How does an antibody grip a helical surface where oily side chains lie among charged ones? It has to cover the nonpolar parts without stripping water from polar groups that receive no partner in return. That is the problem posed by this site on 4a-hydroxytetrahydrobiopterin dehydratase from Bacillales. All structures and outcomes here are computed by a prediction model, and real binding may differ.

Target sequence: MEDVKVQAEKMDGWSVENEVVIRKFKFVKYLDGISFAEKIGTYAESVQHHPFISIDYTTVTVSWTTHSKNALTEKDIAAAKACNNLYRLFN

Starting antibody Fv: VH: QITLKESGPTLVKPTQTLTLTCTVSGFPLYAYGIHWIRQPPGKALEWLGVILITGNPHYNAAFMSRLTITKDNSKNQVVLTMNNMDPVDTATYYCARQHEFTGEIDYWGQGTLVTVSS VL: DIQMTQSPSSLSASVGDRVTITCKASQDIGKYLAWYQQKPGKAPKLLIYDASNRHTGVPDRFSGSGYGTDFTFTISSLQPEDIATYFCQQSYDYPWTFGQGTKLEIK

Folding the sequences together gives this model.
């Protein structure tokens, strides 16, 4: 198994900052960004692991970390990949 | 129970337009991407296109000039229209669901054979 | 378009055998590769996604590996119910493309 931090650095579009992975997702329509955020919420509930989500017009910023560990874990890697896969359904 | 069902004519004459409807159940259509794929007899699967969550389609460039994919979320229906059919378009046509979080096709319809002949 | 070259095109093996099927992409597709099983007269089923992850409910005897251009699908101990055609598919870029398929028979 690769180290979690090494995995995080390889993920398309995500940056690593202080044990947090962050990505900005761009949309053409405001409501597509809202729909994207809702679906990320559905994912988060299903795995009981929740992100920070910020919506600024047609840009949605998503951040993952594992608060109980004050660190990145494999849950954050899986979640970031799920976000990337979901985003492909909006482009 | 997740299902996708292709319906439409099974015999089409050359130059005619094919219209196939994919009716989905067991999941909300608005939440998933739906792909169309075909398999000519004895040949490999060919990806035709997808309609995304947004309602925006992407088409295989080889078919793009004669292919249209649309959907009606309230009816749980996705429609494939393919103009100017030719005998080489004889194939089994499938609709299939893209799982939103794995990003791969996870459920396929049973397919419908469409024969194009004079 | 990304070409997916699958081999062999057909394969005959005995129950209990280890079966290996390969798939080669014409360009680097990272991990965006899936394996499907299609039994005669039935719809295809997803077995492996992201090159190596088993889909829910898929038996442990099925596995996948690879990254970039060279991918391998393995059945560790062939069972009678594994008679099917197996194919790979890349989801890296449009158009999504499929391998030609491998018809697996039990001797």
């Amino acid at each position: 198994m690769e180290d979690v931090k090494v995995q995080a650095e390889k993920m398309d579009g995500w940056s690593v900052e202080n044990e947090v992975v962050i990505r900005k997702f761009k949309f053409v329509k405001y409501l597509d960004g809202i729909s994207f955020a809702e679906k990320i919420g559905t994912y988060a509930e299903s795995v009981q692991h929740h992100p920070f989500i910020s919506i600024d017009y047609t840009t949605v910023t998503v951040s993952w970390t594992t608060h109980s560990k004050n660190a990145l874990t494999e849950k954050d890697i899986a979640a970031a990949k799920a976000c990337n896969n979901l985003y492909r359904l909006f482009n | 129970q997740i299902t996708l069902k292709e319906s439409g004519p099974t015999l089409v004459k050359p130059t005619q337009t094919l219209t196939l409807t994919c009716t989905v159940s067991g999941f909300p259509l608005y939440a998933y991407g739906i792909h169309w794929i075909r398999q000519p007899p004895g040949k490999a699967l060919e990806w035709l296109g997808v309609i995304l969550i947004t309602g925006n389609p992407h088409y295989n460039a080889a078919f793009m000039s004669r292919l249209t994919i649309t959907k009606d979320n309230s009816k749980n229906q996705v429609v494939l229209t393919m103009n100017n059919m030719d005998p080489v378009d004889t194939a089994t046509y499938y609709c299939a669901r893209q799982h939103e979080f794995t990003g791969e096709i996870d459920y396929w319809g049973q397919g419908t054979l469409v024969t194009v002949s004079s | 378009d990304i070409q997916m070259t699958q081999s062999p095109s057909s394969l005959s093996a005995s129950v209990g055998d280890r079966v290996t099927i390969t798939c080669k992409a014409s360009q680097d597709i990272g991990k965006y590769l899936a394996w499907y099983q299609q039994k005669p007269g039935k719809a295809p089923k997803l077995l492996i996604y992201d090159a190596s992850n088993r889909h829910t409910g898929v038996p442990d005897r099925f596995s996948g590996s690879g990254y970039g251009t060279d991918f391998t699908f393995t059945i560790s101990s062939l069972q009678p119910e594994d008679i099917a055609t197996y194919f790979c598919q890349q989801s890296y870029d449009y158009p999504w493309t499929f391998g030609q398929g491998t018809k697996l028979e039990i001797k």

Numbering runs sequentially along each chain rather than by an antibody scheme. At the start, heavy-chain L52, I53 and T54 in CDR-H2 together cover target L89, F90 and N91. In CDR-H3, heavy-chain F101 lies against target K39, Y43, A82 and L86. The backbones of light-chain S91 and Y92 hydrogen-bond to target R88.

The first candidate, heavy-chain H58Y+F101V+T102L with light-chain W96E, is expected to hurt greatly. Heavy-chain H58 originally hydrogen-bonds to the backbone of target N91, and the backbones of heavy-chain F101 and T102 bond to target N85. The mutant cannot be placed reliably, so which contacts survive is unknown.

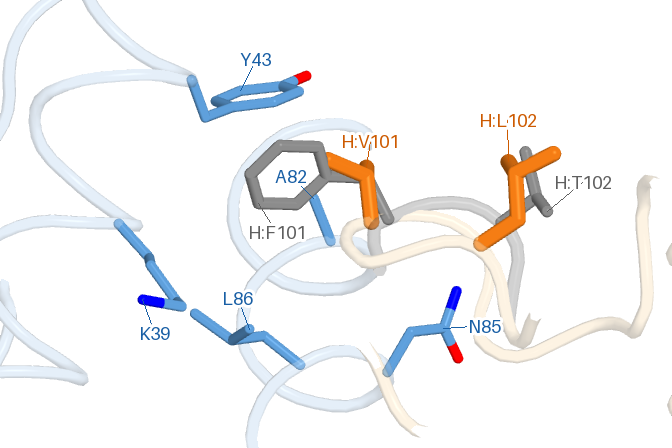
Heavy-chain F101V+T102L laid onto the earlier pose, with old side chains gray, new ones orange and target residues, including Y43, N85 and L86, blue. Here and below, any dashes link polar atoms that lie close in one sampled model; the text counts only contacts that most of the models share.

With heavy-chain G33L+L52M+T54H+E100F, predicted affinity decreases sharply. Heavy-chain G33 starts out grazing target L89, beside the residues that cover the target's end. Added bulk may crowd this region, though there is no dependable structure to confirm it.

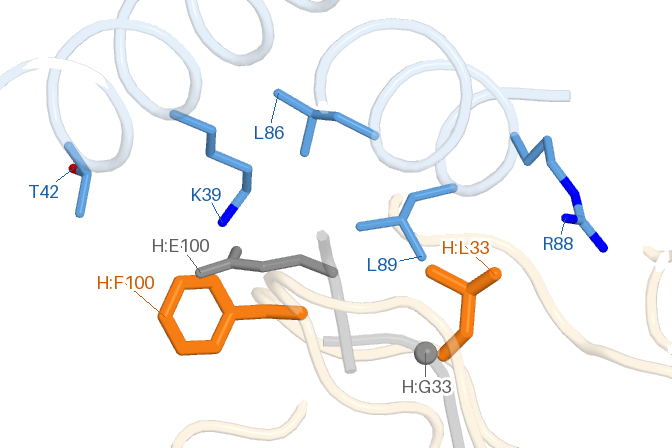
Heavy-chain E100F+G33L with target K39, L86 and L89.

Heavy-chain L52A+I53E+H58Q+E100Q is far less likely to bind, by the model. Its position on the target is uncertain, but alanine shortens a side chain that rested on target L89, and glutamate puts a charge where isoleucine met target L89 and F90. Both plausibly weaken nonpolar packing.

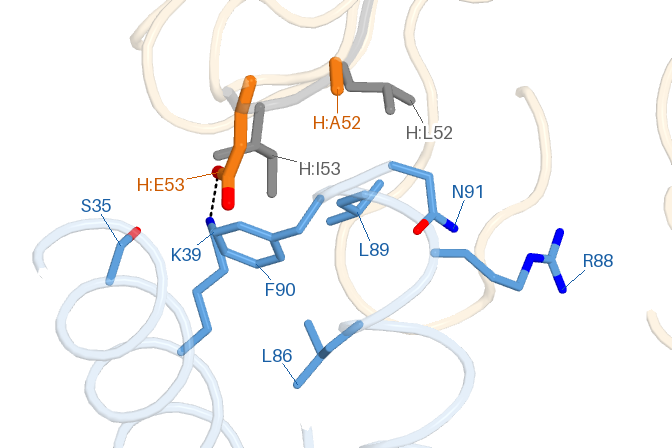
Heavy-chain I53E+L52A with target K39, L89, F90 and N91.

Heavy-chain I53F+F101I is expected to hurt. The new phenylalanine keeps the same packing partners but loses the backbone hydrogen bond to target L89, while the new isoleucine only brushes target N85 and L86. Heavy-chain E100 and T102 also lose their backbone bonds, and new contacts between light-chain Y94 and target N91 apparently do not compensate.

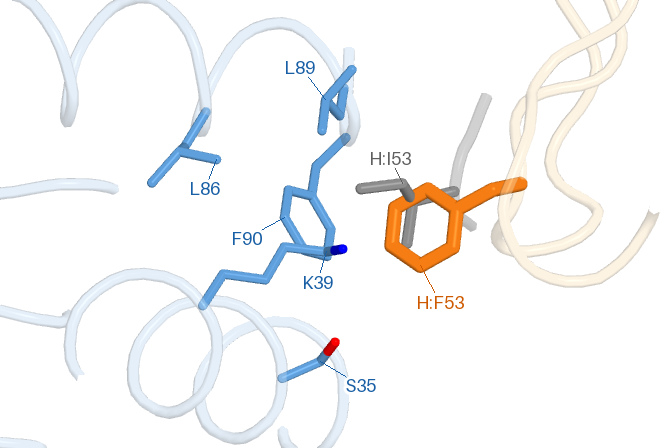
Heavy-chain I53F with target K39, L89 and F90.

For heavy-chain A31Y+G33Y+E100Q+T102H, predicted affinity falls steeply. Two small residues that just reached target K39 and L89 become large aromatics. There may be too little room for them, but the model settles on no clear arrangement.

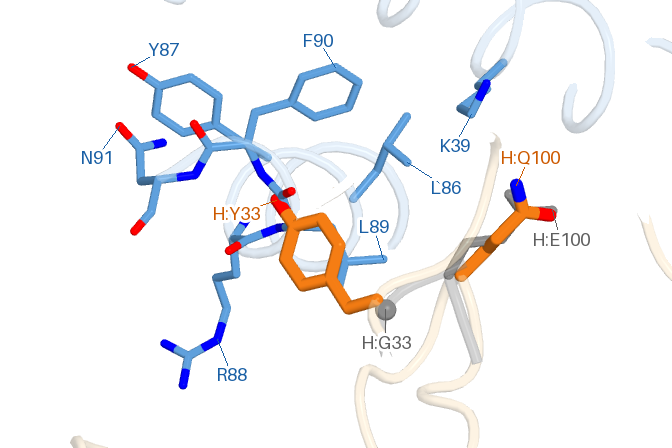
Heavy-chain E100Q+G33Y laid onto the earlier pose, with target K39, L86 and L89.

Heavy-chain T102S with light-chain S91V+Y92I+W96R makes binding less likely in the model. Light-chain positions 91 and 92 still bond to target R88, since they use their backbones. However, the new arginine sits near R88 and probably repels it, and heavy-chain L52 and I53 lose their hold on target L89.

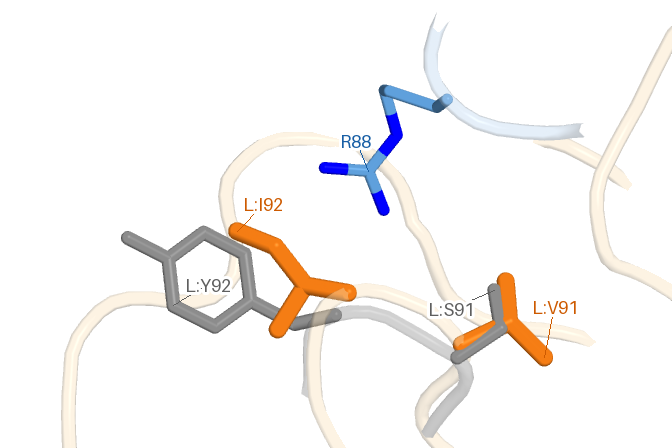
Light-chain S91V+Y92I with target R88, the old binder laid onto the new pose.

Heavy-chain A31D+Q98L lowers predicted affinity. The aspartate gains a salt bridge and a backbone hydrogen bond with target K39, but the leucine scarcely reaches target L89, where glutamine had packed. Contacts elsewhere with target K39, A82 and N91 also disappear, and the losses seem to outweigh the gain.

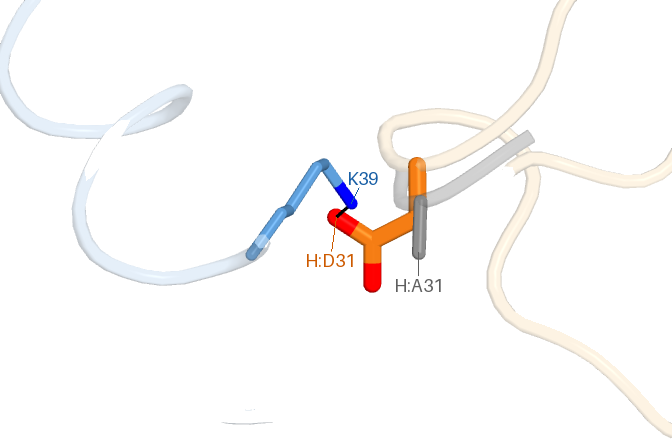
Heavy-chain A31D with target K39.

Combining heavy-chain L52W+I53P+F101K with light-chain Y94V is expected to hurt badly. No trustworthy complex emerges, leaving only general chemistry as a guide. Proline constrains a backbone that had bonded to target L89, and lysine brings a positive charge to a largely nonpolar patch beside target K39.

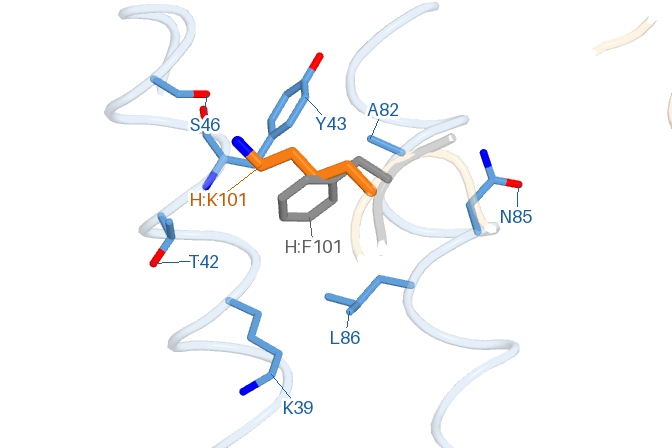
Heavy-chain F101K laid onto the earlier pose, with target K39, Y43 and L86.

Heavy-chain E100L+G103F is much less likely to bind, according to the model. Originally the glutamate's backbone bonds to target L86 and the glycine lightly touches target N85. The replacements could distort CDR-H3, although the predicted placement is too uncertain to tell.

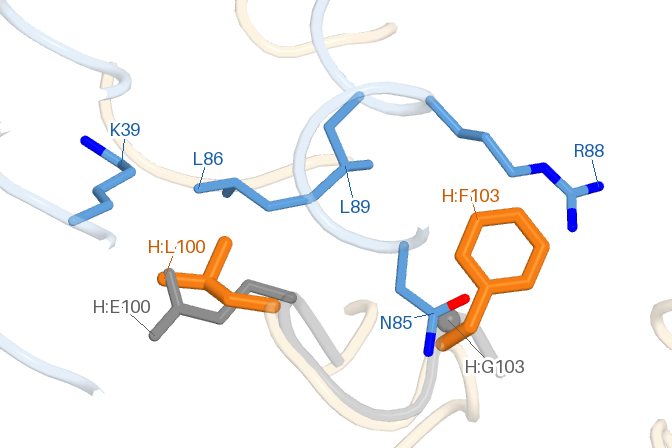
Heavy-chain E100L+G103F with target N85, L86 and R88.

With heavy-chain F101E and light-chain Y92F, predicted affinity decreases greatly. The light-chain change removes only a hydroxyl from a residue that bonds through its backbone. Trading a well-packed ring for a carboxylate is the likelier cause, though no reliable structure supports this. The starting antibody remains the best design so far.

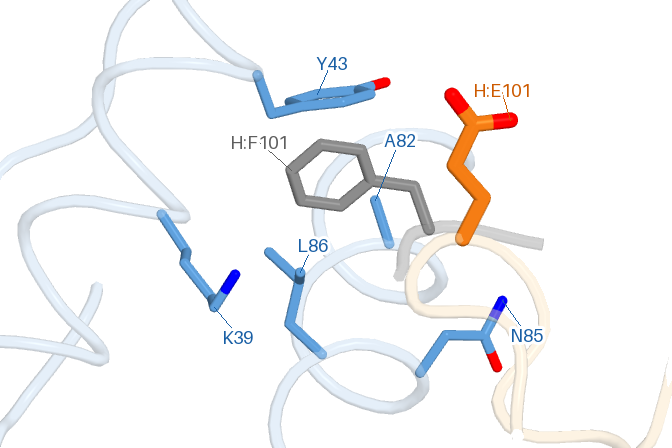
Heavy-chain F101E with target K39, Y43, A82 and L86.

Heavy-chain A31D+E100G is expected to help, and both mutations are kept. The aspartate again pairs with target K39, despite the nearby negative charge of target E38. Glycine preserves the backbone bond to target L86, which needs no side chain. The same salt bridge accompanied a loss alongside heavy-chain Q98L, so one attractive contact does not decide an outcome.

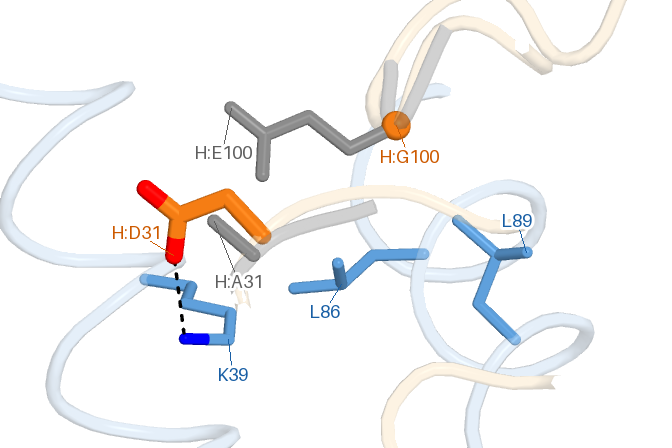
Heavy-chain E100G+A31D with target K39, L86 and L89.

Added to this new best design so far, heavy-chain I53L+F101V sharply reduces predicted affinity. Both positions keep their backbone bonds and most of their packing, but neither now rests against target K39. That loss may contribute, yet the contacts hardly explain so large a drop.

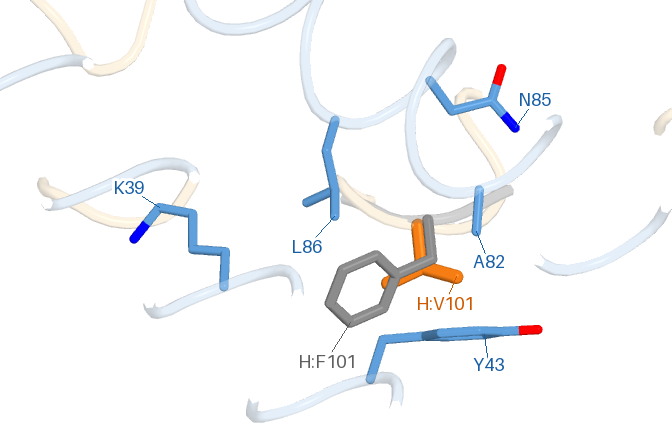
Heavy-chain F101V with target K39, Y43 and L86.

Heavy-chain I53L+F101I with light-chain K31D+Y92Q is more likely to bind, by the model, and is carried forward. Light-chain D31 forms a salt bridge with target K81, where lysine had no stable contact left, and light-chain Q92 retains the bond to target R88. Heavy-chain L53 covers target K39, L89 and F90, though without the backbone bond, and heavy-chain I101 meets target Y43 and A82. The charge reversal is a plausible contributor, but it is never tested alone.

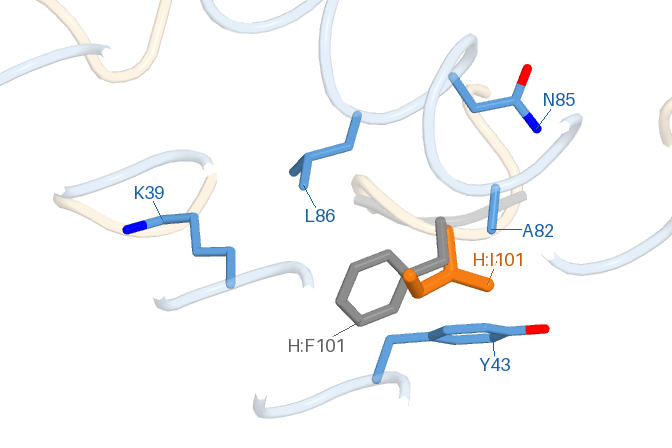
Heavy-chain F101I with target Y43, A82 and N85.

Heavy-chain Q98V+I101V+I105L with light-chain H55Q is expected to hurt. The two valines are smaller than the residues they replace and give up packing against target L89 and A82, suggesting insufficient reach. Heavy-chain D31 and L53 also stop packing against target K39. The other two mutated positions make no consistent target contact before or after.

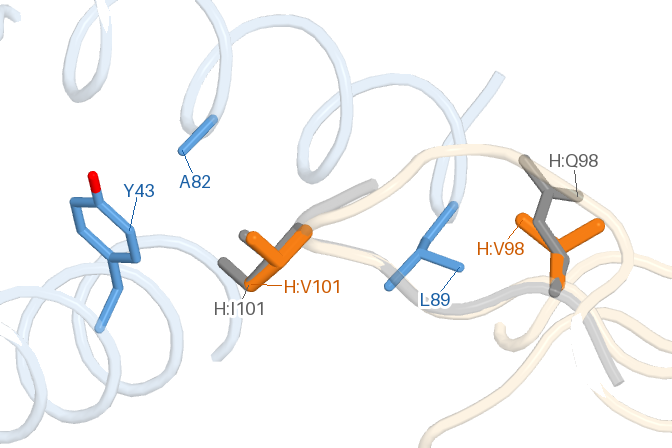
Heavy-chain I101V+Q98V with target Y43, A82 and L89.

With heavy-chain Y30T+G33V, predicted affinity increases, and the pair joins the best design so far. The threonine's backbone bonds to target K39, and valine packs against target L89, which glycine only grazed. Valine may fill a space too small for the leucine and tyrosine tried earlier. Light-chain Y32 and D50 also engage target K81, while hydrogen bonds to target L86 and N91 are lost.

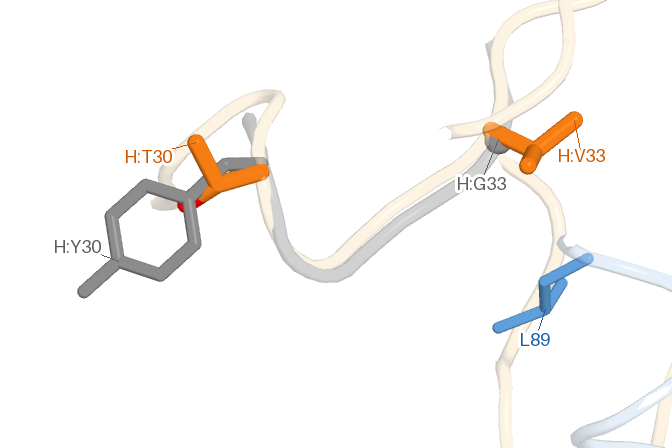
Heavy-chain G33V+Y30T with target L89.

Heavy-chain Q98L+G103L with light-chain N53S+W96F is expected to help and is retained. Heavy-chain L103 lies against target N85 and R88, perhaps fitting where the bulkier phenylalanine could not, while heavy-chain L98 again loosens contact with target L89. Light-chain F96 skims target R88, and light-chain S53 has no steady partner. Light-chain Y32 trades packing on target R88 for packing and a hydrogen bond with target N85, and light-chain D50 loses its salt bridge.

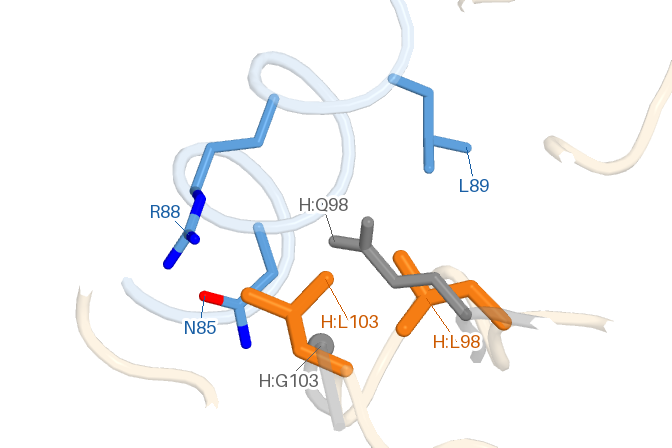
Heavy-chain G103L+Q98L with target N85, R88 and L89.

This candidate is the best overall, with a confidently modelled interface and predicted affinity far above that of the start. It carries heavy-chain Y30T+A31D+G33V+I53L+Q98L+E100G+F101I+G103L and light-chain K31D+N53S+Y92Q+W96F.

Final sequence: VH: QITLKESGPTLVKPTQTLTLTCTVSGFPLTDYVIHWIRQPPGKALEWLGVILLTGNPHYNAAFMSRLTITKDNSKNQVVLTMNNMDPVDTATYYCARLHGITLEIDYWGQGTLVTVSS VL: DIQMTQSPSSLSASVGDRVTITCKASQDIGDYLAWYQQKPGKAPKLLIYDASSRHTGVPDRFSGSGYGTDFTFTISSLQPEDIATYFCQQSQDYPFTFGQGTKLEIK

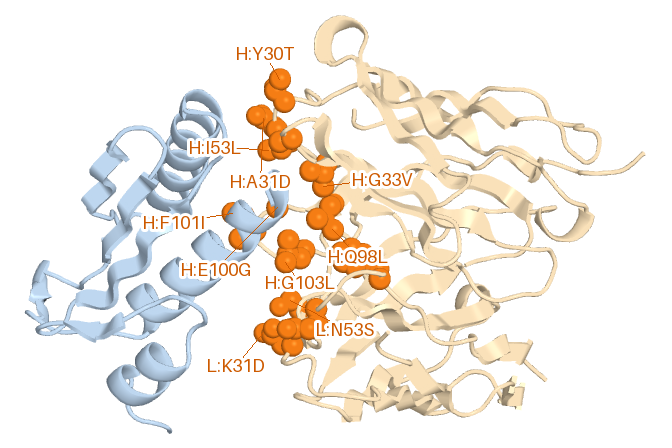
The whole final complex, with the target pale blue, the antibody pale orange and side chains that differ from the start as orange spheres.

For this target, the predictions favor a nonpolar center with acidic partners for the flanking lysines. Heavy-chain V33, L52, L53 and T54 cover target L89 and F90 with modestly sized side chains, and heavy-chain L53 has its backbone bond to target L89 in the final model. Heavy-chain position 101 suits isoleucine or phenylalanine against target Y43 and L86, and heavy-chain position 103 suits leucine against target N85 and R88. Aspartates at heavy-chain 31 and light-chain 31 pair with target K39 and K81, respectively. Target N85 finds hydrogen bonds with light-chain Y32 and the backbone of heavy-chain 101, and target R88 with the backbones of light-chain 91 and 92.

The predictions disfavor charge at heavy-chain 53 or 101, proline at heavy-chain 53, valine at heavy-chain 101, anything larger than valine at heavy-chain 33, an aromatic ring at heavy-chain 103, and a positive charge at light-chain 96 beside target R88. Because every candidate changes several residues, these preferences are inferred from combinations and remain tentative for any single mutation.